The target is the addiction module toxin RelE from the TACK group, possibly a single domain of it: MSYRLETTRKFEKGFRKLASDLKRRVDKEVRLLETQPYSGKRLRGEFEGSFSLRLGDYRVIYWVDEFAKRIILLTVAHRRRVYE

The starting binder is a nanobody: QVQLQESGGGLVQAGGSLRLSCAASGSIFIAPKMGWYRQAPGKEREFVAGILYSGRTTYADSVKGRFTISRDNAKNTVYLQMNSLKPEDTAVYYCAVMVIEYDPSAGQFEGLYDYWGQGTQVTVSS

Folding the sequences together gives this model.
């Protein structure tokens, strides 16, 4: 079962700021979500349907749209700033 | 662009009821969470009630059994039914919504953003 990845403008802004090696890691790790959409950490309570993928000190926040079988990449940022 | 329209506040005697409404409009794909906070004079803003897109609810202990939060997903509107009101419930009540925005003209998602209403005064007289 495969899910489609969709980006957001906010994710793209965060992604462009990353160092090149981190961009490659993020790209590789988010592509795994296409077949493993629930591998990230489920965010509690307020963010039902949202998950966090950990990459060192950085986090990717994403939403699983189960109805349309897609992953919406919401943001990528340093863990201290990801919820700003 | 998302706009919030709050309504339903006012003055009521202790034991009375009020129903707050907050309608979100604009570039909304989905509102994963909607809720209410309140701030009494000289106090910090505090959580009152929240409701997820699924309908799951959470309440502050001080309002459990007296307040009921609900939402209409088709209208992106959240409601707070406040019963058995006490003078201690007097505060400015703020609607808060979390929205995933979509821009249909660009065919692209904007991101996840939080929006706050301007607040509505609830005053409970003894």
């Amino acid at each position: 079962m495969s899910y489609r990845l969709e980006t957001t403008r906010k994710f793209e802004k965060g992604f462009r700021k990353l160092a090149s090696d981190l961009k490659r890691r993020v790209d590789k790790e988010v592509r795994l979500l296409e077949t493993q959409p629930y591998s990230g950490k489920r965010l509690r309570g307020e963010f039902e349907g949202s998950f966090s993928l950990r990459l060192g000190d950085y986090r990717v926040i994403y939403w699983v749209d189960e109805f349309a079988k897609r992953i919406i990449l919401l943001t990528v940022a340093h863990r201290r700033r990801v919820y700003e | 662009q998302v706009q919030l329209q709050e309504s339903g506040g006012g003055l009521v005697q202790a034991g009375g009821s009020l129903r707050l409404s907050c309608a979100a409009s604009g570039s909304i794909f989905i509102a994963p969470k909607m809720g209410w906070y309140r701030q009494a004079p000289g106090k910090e803003r505090e959580f009152v009630a929240g409701i997820l897109y699924s309908g799951r609810t959470t309440y502050a202990d001080s309002v459990k059994g007296r307040f009921t939060i609900s939402r209409d997903n088709a209208k992106n509107t959240v409601y707070l039914q406040m019963n058995s009101l006490k003078p201690e419930d007097t505060a400015v009540y703020y609607c808060a919504v979390m929205v995933i925005e979509y821009d249909p003209s660009a065919g692209q998602f904007e991101g996840l953003y939080d929006y706050w209403g301007q607040g509505t005064q609830v005053t409970v007289s003894s």

The site has a hydrophobic centre, formed by target W63, I72 and L74 on strands and F47 in a loop. One flank carries the basic helix residues R9 and K10, the other the acidic loop residues E46 and E48. The binder's CDR1 and CDR3 cover the centre, CDR3 pairs its backbone with the basic flank, and CDR1 and CDR2 meet the acidic loop. Both chains are numbered sequentially, without an antibody numbering scheme.

All structures and effects here come from comparing computed models of the complex, and none is measured. Each mutant is judged against the parent, the best design up to that point.

L52D/R56N/I100D/D103Q alters binder L52, which rests on target E46; I100, which lies against target W63 and L74; D103, which forms a salt bridge with target R9; and R56, which has no lasting partner. Predicted affinity decreases sharply, and the complex can no longer be modelled reliably. A carboxylate in the hydrophobic centre is a plausible cause, though the lost salt bridge may also matter.

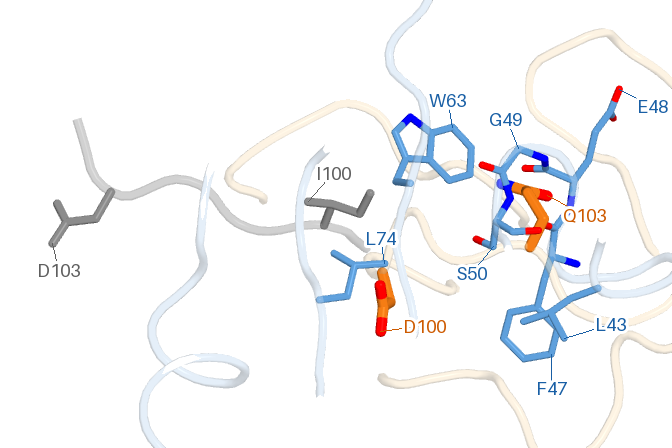
I100D and D103Q are laid onto the parent's pose near target F47, W63 and L74, with old side chains in gray, new ones in orange and target residues in blue. These views use one predicted model apiece and draw its polar contacts as dashes; the text follows the consensus of the predictions, so the two can differ.

In K33R/F109I, the original lysine pairs with target E46, while the phenylalanine lies among target E6, T8, R70 and I72 and bonds to R9 backbone to backbone. Predicted affinity is far lower, with no dependable binding geometry. Charge and hydrophobicity are conserved, which suggests that shape matters at one or both positions.

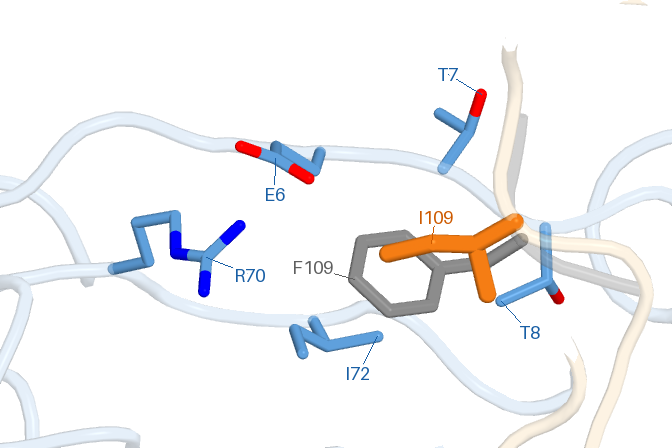
F109I is shown among target E6, T8, R70 and I72.

D103I/Q108F/F109L/Y113L replaces three binder residues that engage target R9, along with Y113, which leans on target K10. Predicted affinity decreases greatly, and the binder's placement becomes uncertain. The loss of polar partners for R9, of the ring at binder position 109, or of both could be responsible.

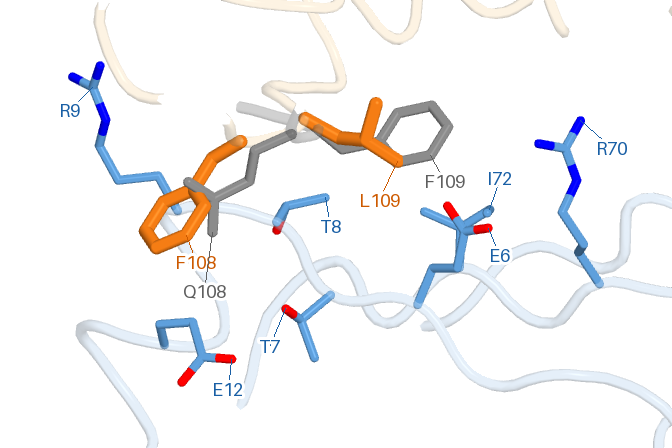
F109L and Q108F appear with target T8, R9, E12, R70 and I72.

P32V/F109Y/G111Q/Y113L changes binder P32, which touches target W63, and G111, which grazes target T8 and K10, together with F109 and Y113. The mutant has much lower predicted affinity. Binder V32 keeps the W63 contact, and Y109 and Q111 hydrogen-bond to target R70 and K10 respectively. However, the ring at 109 loses its packing and L113 leaves K10, so the new bonds may come at the expense of a well-seated CDR3.

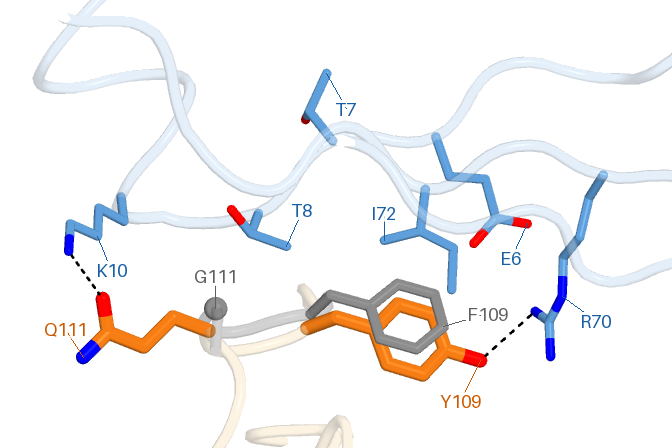
F109Y and G111Q are drawn beside target T8, K10, R70 and I72.

P32F/L52V enlarges the binder residue on target W63 and shortens the one on target E46. Predicted affinity is essentially unchanged, and the parent is kept. Binder F32 spreads over target G49, S50 and W63, and V52 moves to target E48. Other contacts fade, including that of binder M98 with target F47, so gains and losses appear to cancel.

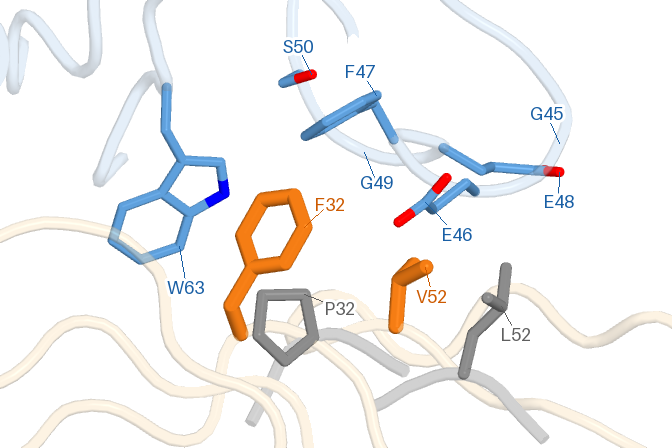
P32F and L52V face target E46, E48, G49, S50 and W63.

E110N/G111N acts at the basic flank, where binder E110 forms a salt bridge with target R9 and backbone hydrogen bonds with R9 and K10, and G111 sits near T8 and K10. Predicted affinity decreases steeply, and no convincing complex emerges. Consecutive asparagines may disturb the backbone pairing, but their effects cannot be separated.

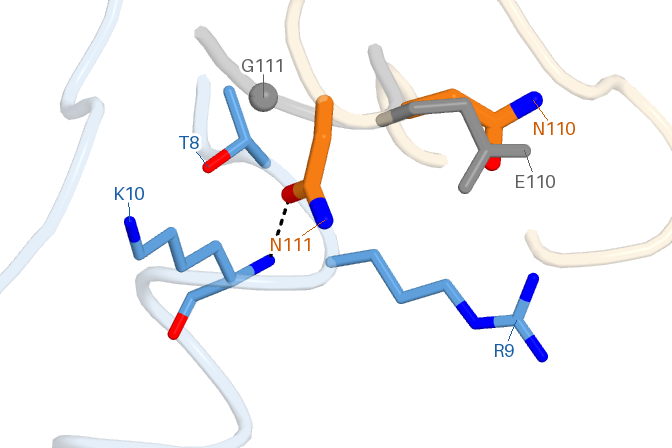
E110N and G111N lie alongside target T8, R9 and K10.

K33S/L52N/A106D/E110Q replaces the binder's two partners of target E46, as well as A106, which skims target R9, and E110, which pairs with it. Predicted affinity is lower. Binder Q110 retains the backbone bonds and D106 gains a salt bridge to R9, but S33 hardly reaches E46 and N52 shifts to target E48. A looser hold on the acidic loop may outweigh the new ion pair.

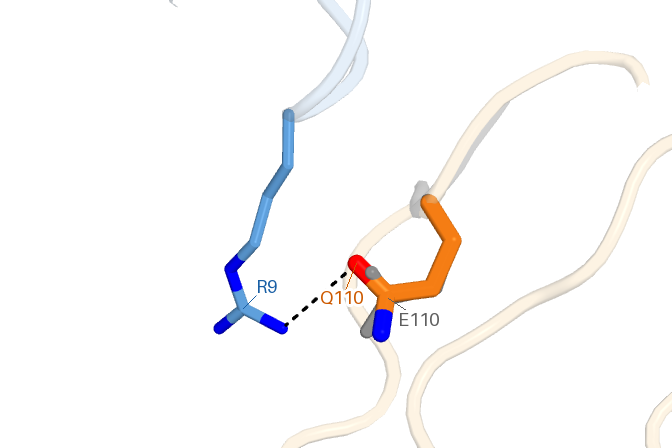
E110Q is shown next to target R9.

P32V/M98R exchanges the proline on target W63 and the methionine on target F47. Predicted affinity increases, and this mutant becomes the parent. Binder V32 stays on W63, while R98 lies along target E46 and hydrogen-bonds to its backbone. Binder K33 now pairs with target E48, and Y53 reaches W63. An added positive charge plausibly suits the acidic loop, although the valine may share the credit.

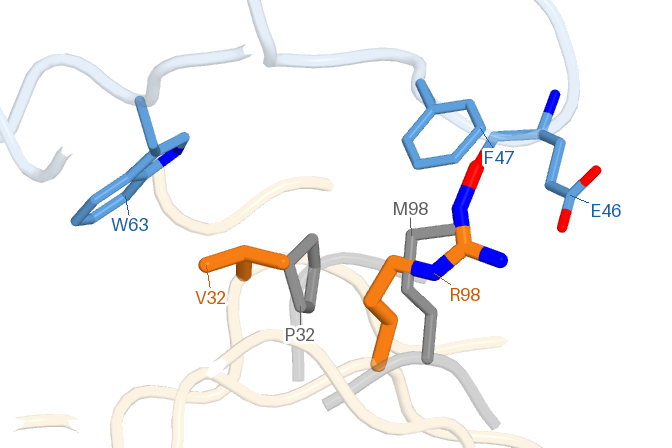
M98R and P32V appear with target E46, F47 and W63.

I28F/F109Y changes binder I28, which makes no persistent contact, and adds a hydroxyl to the ring against target T8, R70 and I72. Predicted affinity holds about level, so the parent stays. Binder F28 remains unengaged, and Y109 keeps its seat while hydrogen-bonding to R70. Such a bond may do little more than replace one to water.

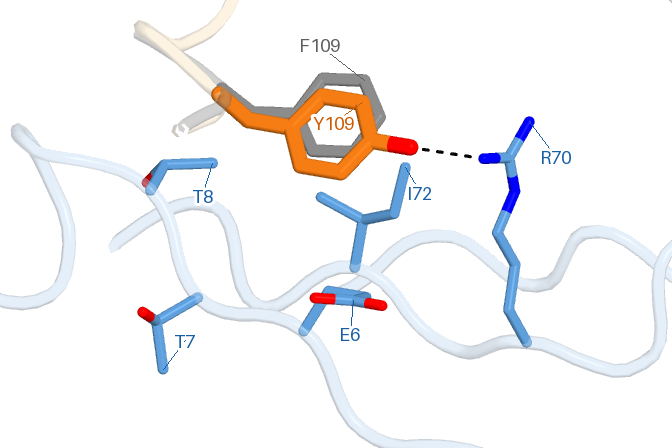
F109Y is seen among target E6, T8, R70 and I72.

L52V/R56Y/Q108Y/F109W involves binder L52, now on target E48 and G49; the unpaired R56; Q108, which touches target T8 and R9 and bonds to E12; and F109, on target T8, R70 and I72. Predicted affinity is much lower. Binder V52 and Y56 both meet E48, Y108 bonds to R9, and W109 bonds to target E6. Their former contacts with G49, E12 and R70 are gone, but this does not clearly explain so large a loss.

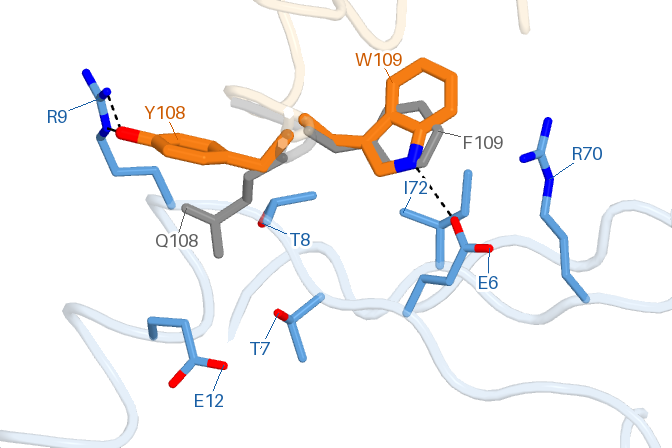
F109W and Q108Y are drawn with target E6, R9, E12, R70 and I72.

S54N/E101L/F109Y/D114S combines tyrosine in place of the ring on target T8, R70 and I72 with replacements at three binder positions lacking stable contacts. Predicted affinity is higher, and all four are carried forward. Binder Y109 keeps the packing and bonds to R70, Y53 and more faintly N54 touch target F67, and T58 bonds to target E48. Binder L101 and S114 find no partner. Since F109Y brings no gain alongside I28F, the other replacements probably contribute, perhaps through loop shape or the removal of negative charge.

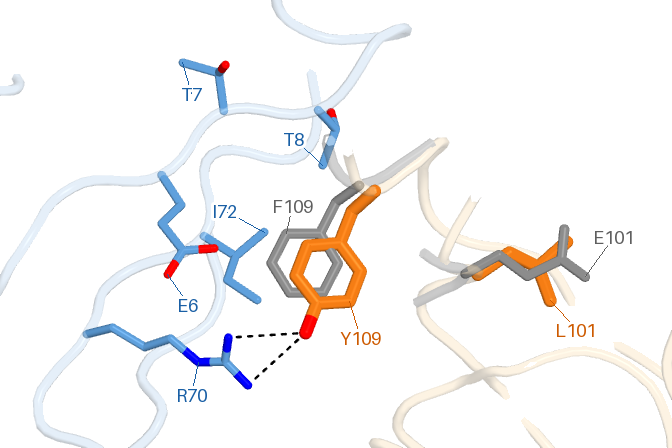
F109Y and E101L are shown with target E6, T8, R70 and I72.

E110D/G111S shortens binder E110, which in this parent bonds only to the backbone of target K10, and adds a side chain to the glycine near target T8 and K10. Predicted affinity increases, giving a new parent. Binder D110 makes backbone bonds to both R9 and K10 of the target, S111 rests on K10, and Q108 settles against R9, although a few contacts elsewhere lapse. The pair seems to improve the main-chain fit, with no salt bridge from position 110.

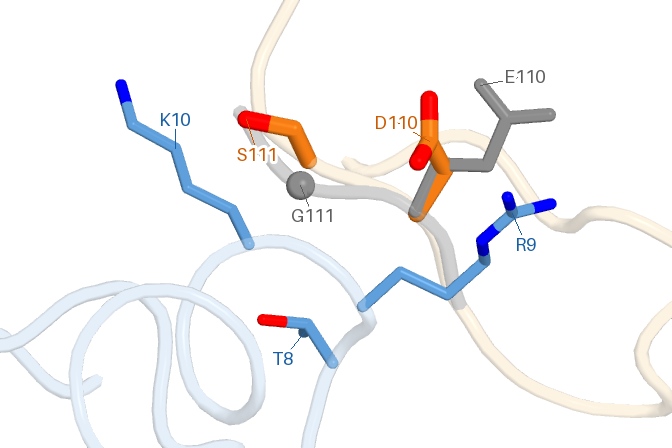
E110D and G111S sit beside target T8, R9 and K10.

K33H/Y109G replaces the lysine paired with target E48 and the tyrosine that covers target I72 and bonds to the R9 backbone. Predicted affinity decreases drastically, leaving no well-defined pose. Histidine is mostly uncharged at neutral pH, and glycine both removes the ring and loosens the chain, so either could undo an anchor.

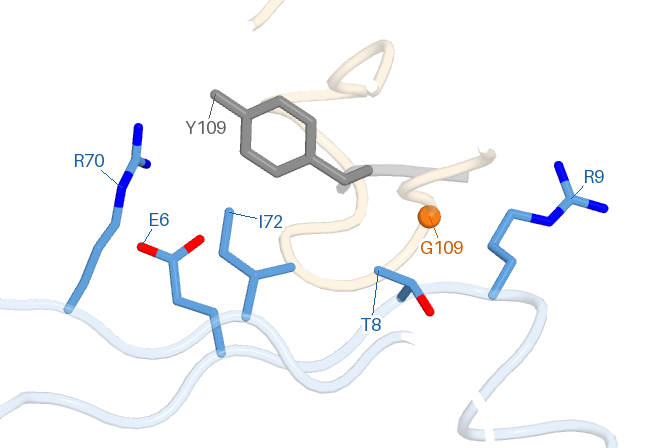
Y109G is laid onto the parent's pose near target T8, R9, R70 and I72.

V32I/Y53R varies two binder residues on target W63, of which Y53 also touches target F67. There is no appreciable change in predicted affinity, and the parent is retained. Both new side chains still contact W63, arginine presumably through its hydrocarbon stem or flat end group. The F67 contact appears dispensable.

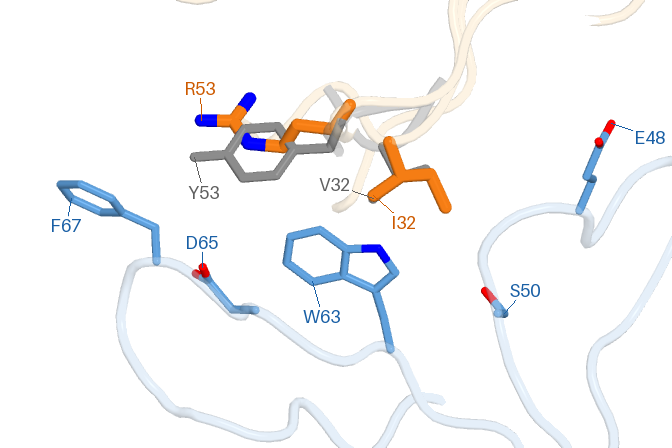
V32I and Y53R appear near target S50, W63, D65 and F67.

In R56Y/I100E, the binder's arginine lies near the like charge of target R42, and its isoleucine nestles against target W63, I72 and L74. Predicted affinity is far lower, and the binder has no reliable placement. As in the mutant containing I100D, the likely cost is stripping water from a charge on a nonpolar surface, which would swamp any relief of repulsion.

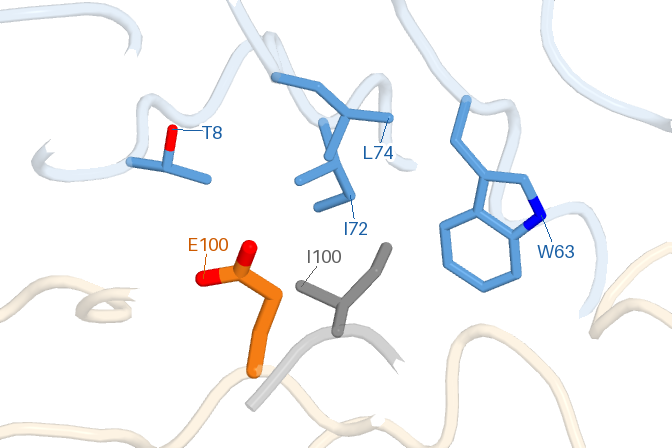
I100E faces target T8, W63, I72 and L74.

Q108Y/D110Y puts rings in place of binder Q108, which lies on target R9, and D110, which bonds to the backbone of target R9 and K10. Predicted affinity decreases by a wide margin. Binder Y110 still touches and hydrogen-bonds to R9, but its backbone pairing is lost, Y108 makes only glancing contact, and D103 loses its salt bridge. Bulky side chains seem to push this stretch out of register.

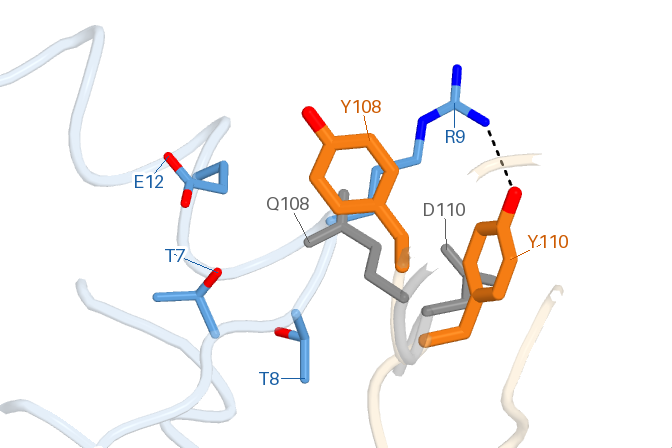
Q108Y and D110Y are drawn beside target T8, R9 and E12.

I100W/S111D enlarges the binder residue on target W63, I72 and L74 and charges the one on target K10. Predicted affinity is much lower, and the modelled arrangement is too uncertain to interpret. Tryptophan may be too large for the centre, and aspartate, despite the nearby lysine, may upset the closely fitted loop.

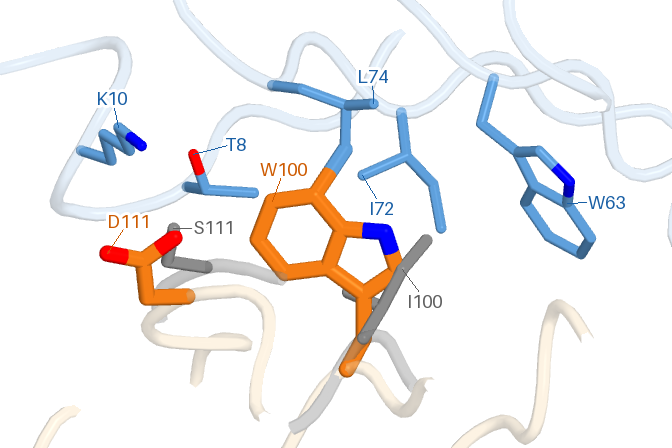
I100W and S111D are shown with target K10, W63, I72 and L74.

L52N/D103T replaces the leucine against target E48 and G49 and the aspartate paired with target R9. Predicted affinity decreases strongly. Both new residues only brush the target, and binder D110 loses its backbone bond to target K10. Weakening both flanks at once probably accounts for the size of the effect.

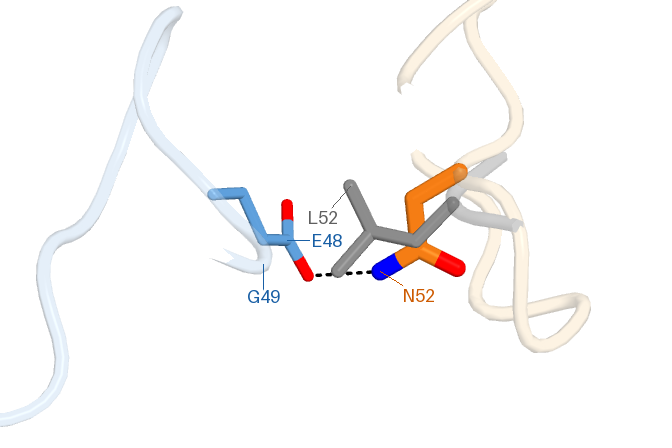
L52N lies next to target E48 and G49.

V32P/R98L restores proline where binder V32 meets target W63 and removes the arginine that holds target E46 through packing, a backbone hydrogen bond and a salt bridge. Predicted affinity is lower. Binder P32 still touches W63, and L98 turns to target F47, as the original methionine does. This supports a preference for arginine at 98, although position 32 changes with it in both comparisons.

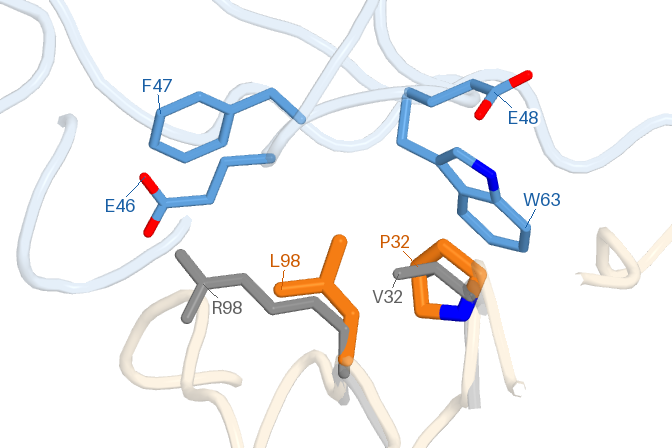
R98L and V32P appear with target E46, F47, E48 and W63.

The best design carries P32V/S54N/M98R/E101L/F109Y/E110D/G111S/D114S and has far higher predicted affinity than the starting nanobody, with a confidently modelled interface. Its sequence is: QVQLQESGGGLVQAGGSLRLSCAASGSIFIAVKMGWYRQAPGKEREFVAGILYNGRTTYADSVKGRFTISRDNAKNTVYLQMNSLKPEDTAVYYCAVRVILYDPSAGQYDSLYSYWGQGTQVTVSS

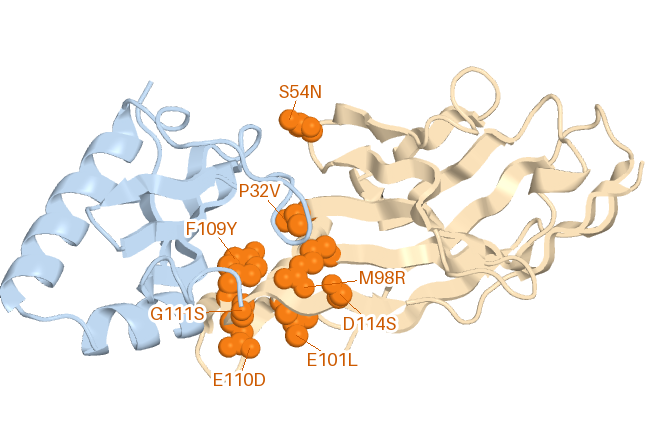
The whole final complex is shown with the target in pale blue, the binder in pale orange and the side chains that differ from the start as orange spheres.

Against this target, the predictions favor a binder that covers the hydrophobic centre and holds both charged flanks, though preferences at single positions are inferred from combined replacements. At the centre they favor isoleucine at binder position 100 against target W63, I72 and L74, supported by binder I30 and L112. Binder positions 32 and 53 also touch W63 but accept more variety.

On the basic flank, the predictions favor backbone pairing of binder residues 109 and 110 with target R9 and K10. This goes with phenylalanine or tyrosine at 109, the compact aspartate and serine at 110 and 111, glutamine at 108, and aspartate at 103 to pair with R9. On the acidic flank they favor binder K33 and R98 opposite target E48 and E46, with binder L52 lying against the loop.

The changes to avoid are those that accompany lower predicted affinity: an acidic or very large residue at binder position 100, a nonaromatic residue or tryptophan at 109, rings at 108 and 110, small polar residues at 52, and loss of the charges at 33, 98 and 103.